A protein surface that mixes small hydrophobic side chains with exposed amides and charges of both signs poses an awkward problem: a binder has to cover the greasy parts while leaving each polar group either a partner or access to water. The target here, an acyl dehydratase from Acetobacteraceae, offered such a surface, spread across helices, strands and loops.

Target sequence: MITPLASFDDLSVGQKFEFGSIRMELDEIVDFARRWDPQPFHIDPDAAAAGPFRGIIASGLHTQAACFSHIIRSGWVAQVSMGGAEQLVRWPAPVRPGDEIAVSARIEALNPSRSKPDRGVVKVLYTGRRLTDGVVVLEILGTHILRR

The starting design was a helical minibinder of 94 residues: GKKKKKLLQEFSKIYVERLNDPEKYPNLFKENSDNPEVRKIVNEVKGKVYIVYWKAVVEIFKTKDEKEIEKIIEKAVKEMDKLLDKAEEEAEKQ

A model of the two together, with the target as the first chain:
Amino acid sequence: MITPLASFDDLSVGQKFEFGSIRMELDEIVDFARRWDPQPFHIDPDAAAAGPFRGIIASGLHTQAACFSHIIRSGWVAQVSMGGAEQLVRWPAPVRPGDEIAVSARIEALNPSRSKPDRGVVKVLYTGRRLTDGVVVLEILGTHILRR
Amino acid sequence: GKKKKKLLQEFSKIYVERLNDPEKYPNLFKENSDNPEVRKIVNEVKGKVYIVYWKAVVEIFKTKDEKEIEKIIEKAVKEMDKLLDKAEEEAEKQ
């Protein structure tokens, strides 16, 4: 169970957080892809089996959205978030139907604002790791503005 | 101030506990549900409960009177419980 952040000032570089896991269900993979990333290897079993991934994989955009939604819904930043500035995203390995992904964060940098003393900028490395084999399937380096 | 911060922390704890109570909400919070309709209900109610929580937090930031902050929290928790009760009933029917 994650404890929501109360302030930017409660954070330390290197601090780690665990958010539990999500499961990537086939029906949700197809539904997301039909709307947002309609490549055949995310949707059609026959096309996916014949393609380079030899079966359906989740859109990387879906994996990113699902993991980030899980973090947000934990309430972790609800009291402190003043907005997101950027995300650098990597997808080191494919995600397949039924994969369970453990979501974690590590604080990479903390920069109090000198011009606006009520806030600071934090860089957070979010990692999604498949439970069955420990493979990293998602990395997000996020830049957030948090209330002090 | 100091008491507002403690009330916000307590409220956050209540929010998290409500979304992790499989004894009270067994049909919503089953481990790895295989039923797509139940998963849809769970996703929808989590979203609604988060919005209730977030709106209350925003209102608390605008409020200095601790007695009023306590009432905001009570109202929000009641609304969360109503949403979860309704969603549990819907999930049970699936």

All structures and outcomes below were computed rather than measured, so experiments might show different effects on binding. Each trial applied one or more swaps to the template, meaning the best design so far, and was judged against it.

Trial 1 made the swap V57I in the binder's third helix, and predicted affinity was higher. The starting design could not be placed reliably on the target, whereas I57 now rested against target A78 and Q79. Isoleucine is one carbon larger than valine, and the added reach probably helped seat the helix on this target loop. This variant became the template.

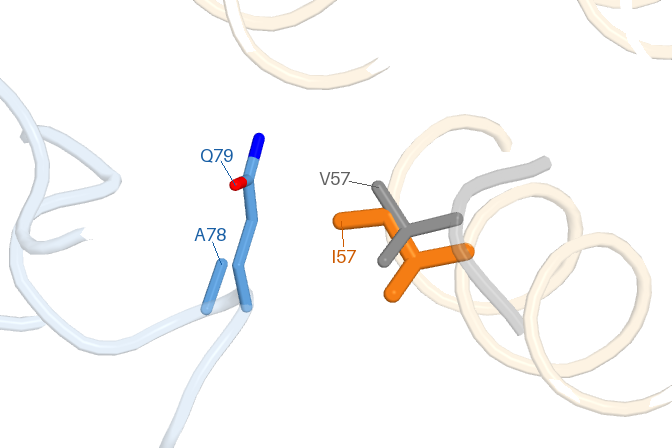
V57I beside target A78 and Q79, with the old side chain in gray, the new one in orange and target residues in blue. Only one of the repeated predictions is pictured each time, with dashes for its possible hydrogen bonds; only those that persist from model to model count as bonds in the text.

Trial 2, N27F+Y53F+I57F, ranked far lower and left the binding mode uncertain. In the template, Y53 had lain against target A78 and hydrogen-bonded to target Q79, while N27 had no stable partner. Phenylalanine lacks the tyrosine hydroxyl and may also have been too bulky at position 57, but the effects could not be separated.

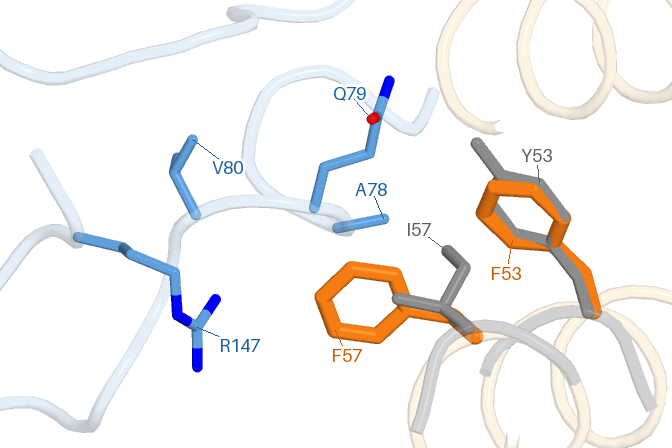
I57F and Y53F with target A78, Q79, V80 and R147.

In trial 3, T63A left predicted affinity essentially unchanged. Neither side chain at this binder loop position engaged the target consistently, which may explain the indifference. The template kept its threonine.

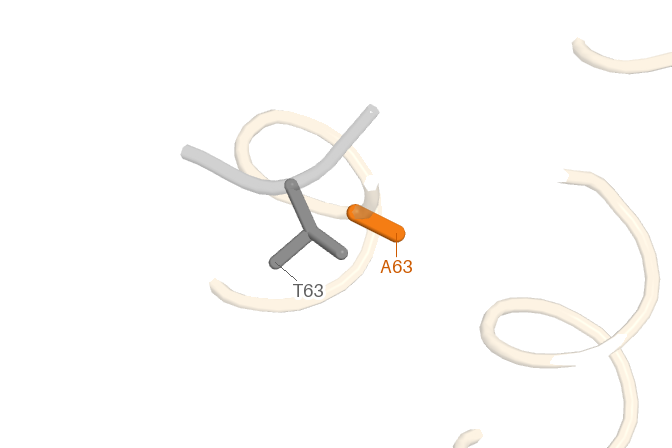
T63A, with no target residue near enough to be drawn.

L8K, in trial 4, was predicted to diminish binding sharply. L8, on the binder's first helix, had nestled against target Q79 and shared a backbone hydrogen bond with it; with lysine, no dependable placement emerged. A charged group is costly to shield from water, so it plausibly made a poor substitute for leucine's nonpolar surface.

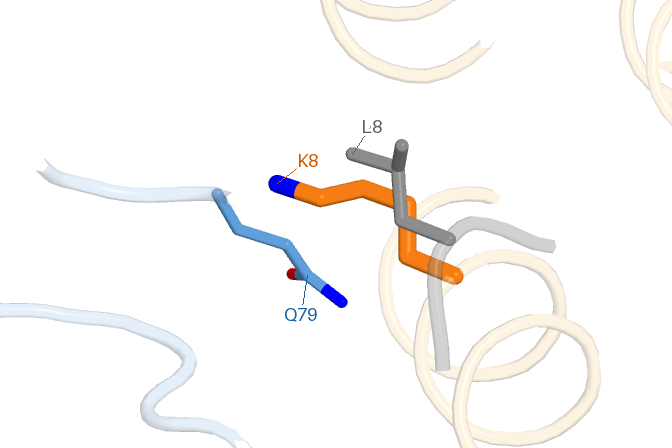
L8K next to target Q79.

Trial 5 introduced R39A, and the design ranked much lower. Binder R39 had leaned on target E25 and formed salt bridges with target D27 and E28. Alanine has neither the length nor the positive charge to serve this acidic patch, a likely reason the complex became ill defined.

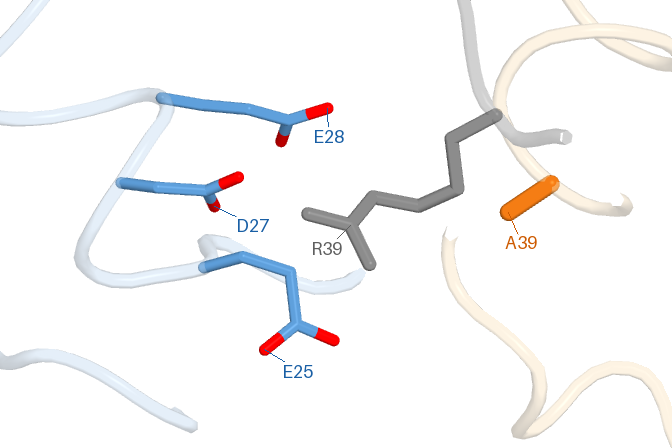
R39A facing target E25, D27 and E28.

With K5I+L8K+E17D in trial 6, predicted affinity was lower. Binder K5 and E17 had only grazed target A6 and M1, respectively, and the variant had no clear docking position. L8K was the natural suspect given its result alone, although the contacts did not explain why this combination suffered less.

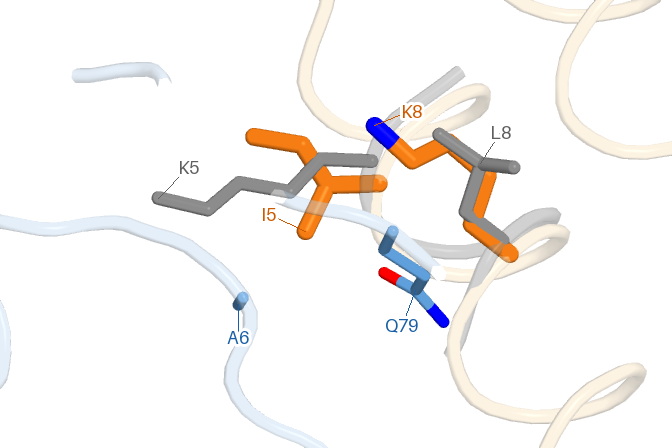
L8K and K5I with target A6 and Q79.

Trial 7, E17M, ranked about level with the template and was not adopted. The glutamate had just brushed target M1, and methionine found no lasting contact, suggesting that this position contributed little at the edge of the site.

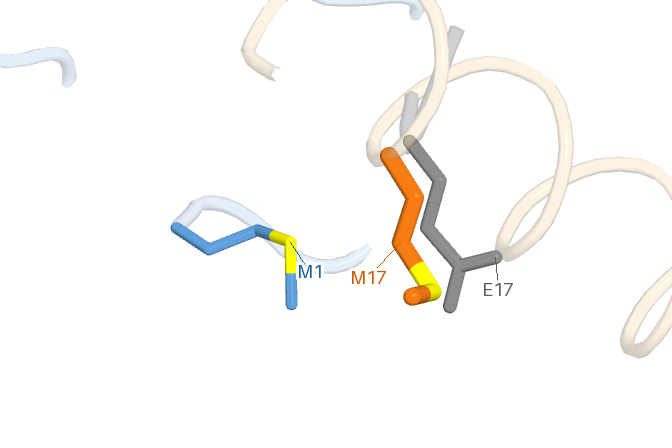
E17M near target M1.

In trial 8, S12G+N43K was predicted to boost binding. Binder N43 had only skimmed target E28 and R73, but the longer, positive lysine formed a salt bridge with E28. Meanwhile, the packing of S12 against target P4 gave way to faint contact between glycine and target P4 and Q79. The new charge pair was an appealing explanation, though extra room at position 12 could also have mattered. Both swaps entered the template.

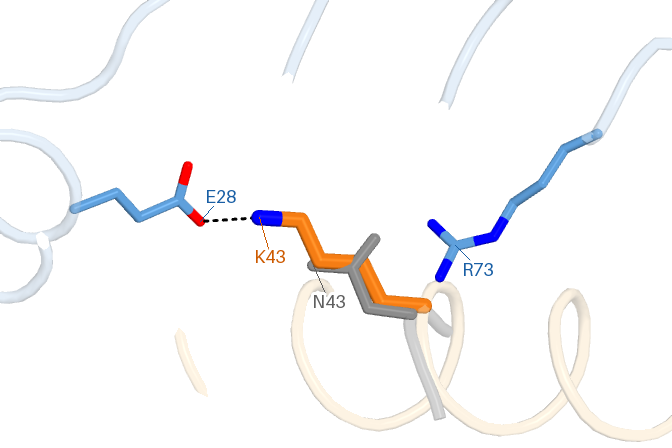
N43K with target E28 and R73.

Trial 9 combined L19K+R39Y+F61L, and predicted affinity was far lower. In the template, L19 and R39 had lightly touched target R73 and E25, respectively, and F61 had lain against target R147. The variant lacked a reliable placement. Adding a positive charge near an arginine, removing one near the acidic patch and giving up an aromatic face could each have contributed.

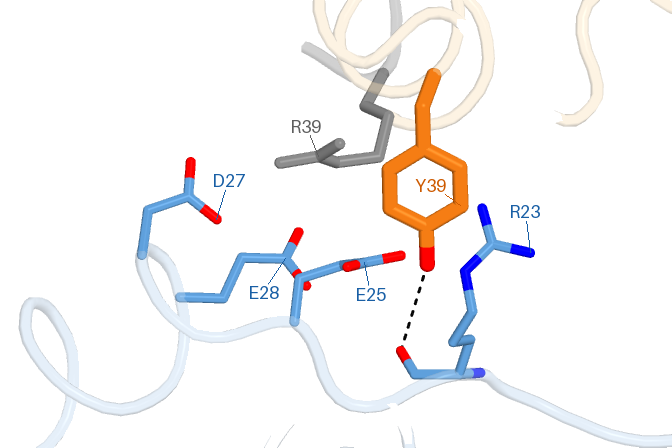
R39Y among target R23, E25, D27 and E28.

G12F+S33K+Y50V, in trial 10, ranked far below the template, with no convincing bound arrangement. A large ring at binder position 12 may have crowded target P4 and Q79, while valine probably could not cover target I72 and R73 as Y50 had. Binder S33, in a loop, had made no regular contact. No single swap could be blamed.

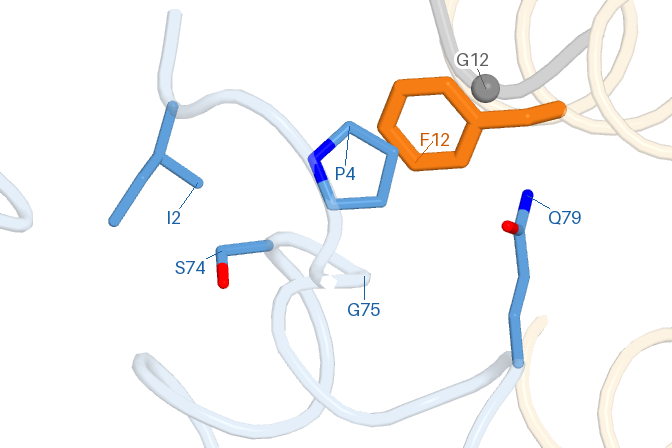
G12F with target I2, P4, S74, G75 and Q79.

Trial 11 made the swap V16I, which lowered predicted affinity. Isoleucine still sat against target M1 and P4, as valine had, but binder I57 lost its contact with target A78. An extra carbon at an already snug spot may have shifted the binder enough to loosen another helix.

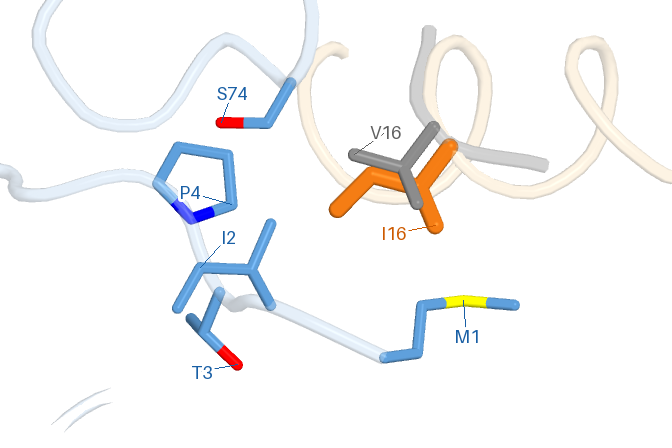
V16I with target M1, I2, T3, P4 and S74.

In trial 12, Y50F was predicted to diminish binding greatly. The ring stayed against target I72 and R73, yet binder I57 again parted from target A78. Only a hydroxyl had been removed, so that group may have helped position the third helix. No hydrogen bond had been seen for it, however, and the contacts did not fully explain so large a drop.

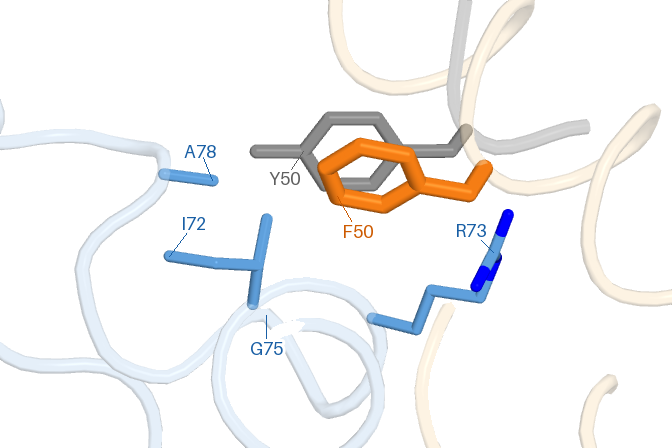
Y50F with target I72, R73, G75 and A78.

Trial 13, V58N, ranked higher and became the template. Neither residue at this position in the binder's third helix held a persistent target contact, so the interface offered no explanation. An indirect effect on the binder's own structure was possible.

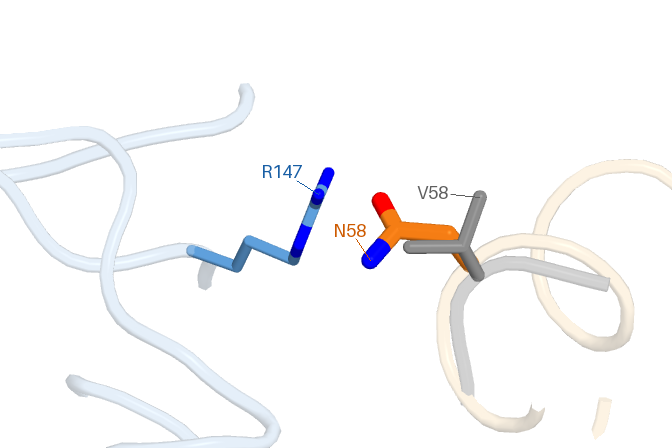
V58N with target R147.

Predicted affinity fell with D34N in trial 14. From a binder loop, D34 had formed a salt bridge with target R23, whereas asparagine kept no steady hold on the target. Because the two side chains are nearly the same size, the loss pointed to the negative charge as the useful feature.

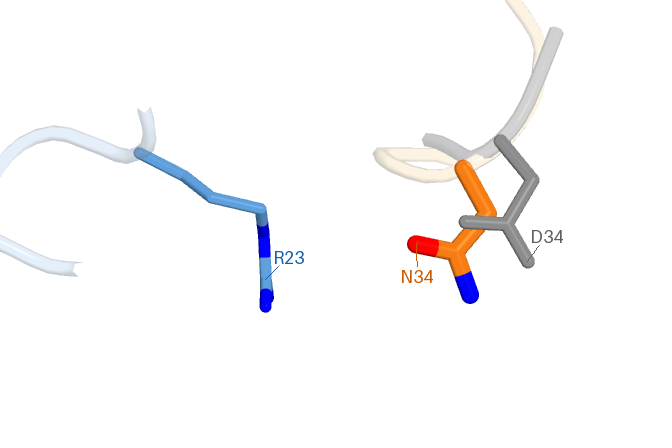
D34N opposite target R23.

Trial 15 brought Q9K+K46R+W54V, and predicted affinity rose. Binder position 9 gave up its slight contact with target A6 and Q79, position 46 no longer rested on target R73, and position 54 still only grazed target A78. The gains lay elsewhere: binder L19 settled against target S74, and binder R39 against target R23, despite their like charges. R39 also lost its packing with target E25 and its salt bridge to target D27, and binder N20 left target M1. This looked like a resettling of the interface, for which no one swap could take credit. All three were carried forward.

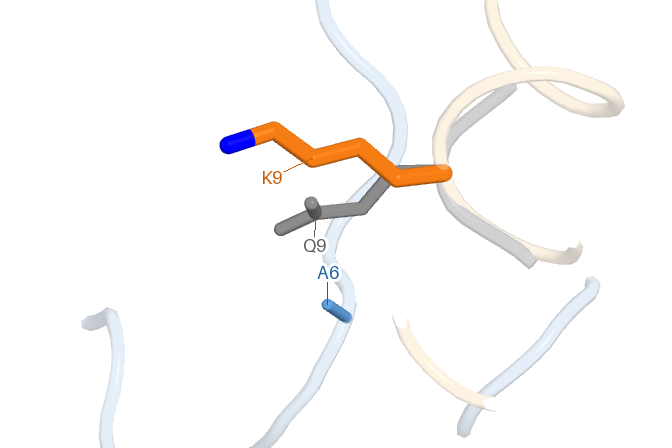
Q9K near target A6.

In trial 16, L8Q+G12I+V16I ranked far lower and could not be docked with confidence. All three positions lay on the binder's first helix, where L8 had met target Q79, G12 had skirted target P4 and Q79, and V16 had covered target M1 and P4. Added polarity at position 8 and added bulk at 12 and 16 were all plausible causes, consistent with the earlier swaps there.

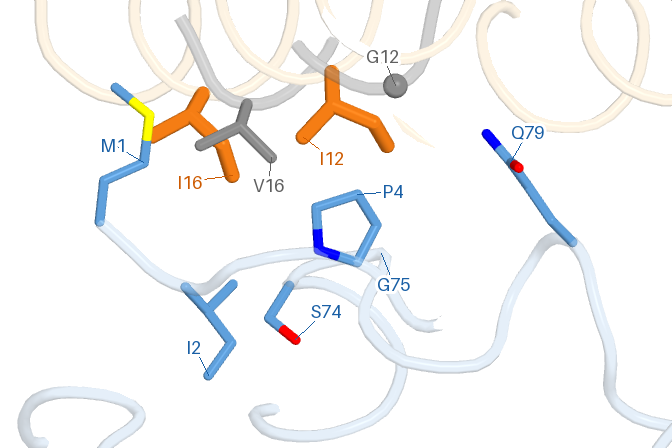
V16I and G12I with target M1, I2, P4, S74, G75 and Q79.

The best design overall was the template from trial 15, carrying Q9K+S12G+N43K+K46R+W54V+V57I+V58N. It ranked far higher than the start and had a confidently modelled interface.

Final sequence: GKKKKKLLKEFGKIYVERLNDPEKYPNLFKENSDNPEVRKIVKEVRGKVYIVYVKAINEIFKTKDEKEIEKIIEKAVKEMDKLLDKAEEEAEKQ

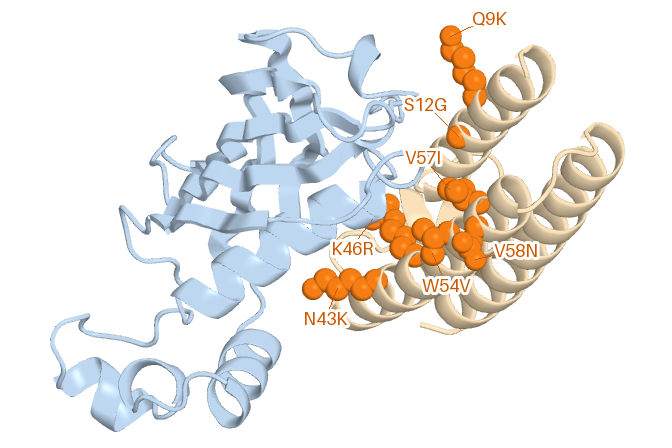
The whole final complex, with the target in pale blue, the binder in pale orange and side chains that differ from the start as orange spheres.

For this target, the predictions favored nonpolar and aromatic side chains gathered around target A78 and Q79. Binder I57 packed against both, Y53 covered A78 while hydrogen-bonding to Q79, L8 met Q79 through packing and a backbone hydrogen bond, and F61 spanned target Q79 and R147. Nearby, they favored tyrosine specifically at binder position 50, over target I72 and R73. Along the first helix, Y15 lay on target G75 and hydrogen-bonded to the backbone of target R73, a compact V16 fitted target M1 and P4, and L19 rested on target S74.

Around that core, the predictions favored complementary charges: binder K43 for target E28, binder R39 for the acidic patch, where it ended in a salt bridge with target E25, and an acid at binder position 34, although its pairing with target R23 was not among the final contacts. They disfavored lysine at position 8, extra bulk at 16, loss of the hydroxyl at 50 and loss of charge at 34 or 39. Large side chains at position 12 also appeared best avoided, though that evidence came only from combined swaps.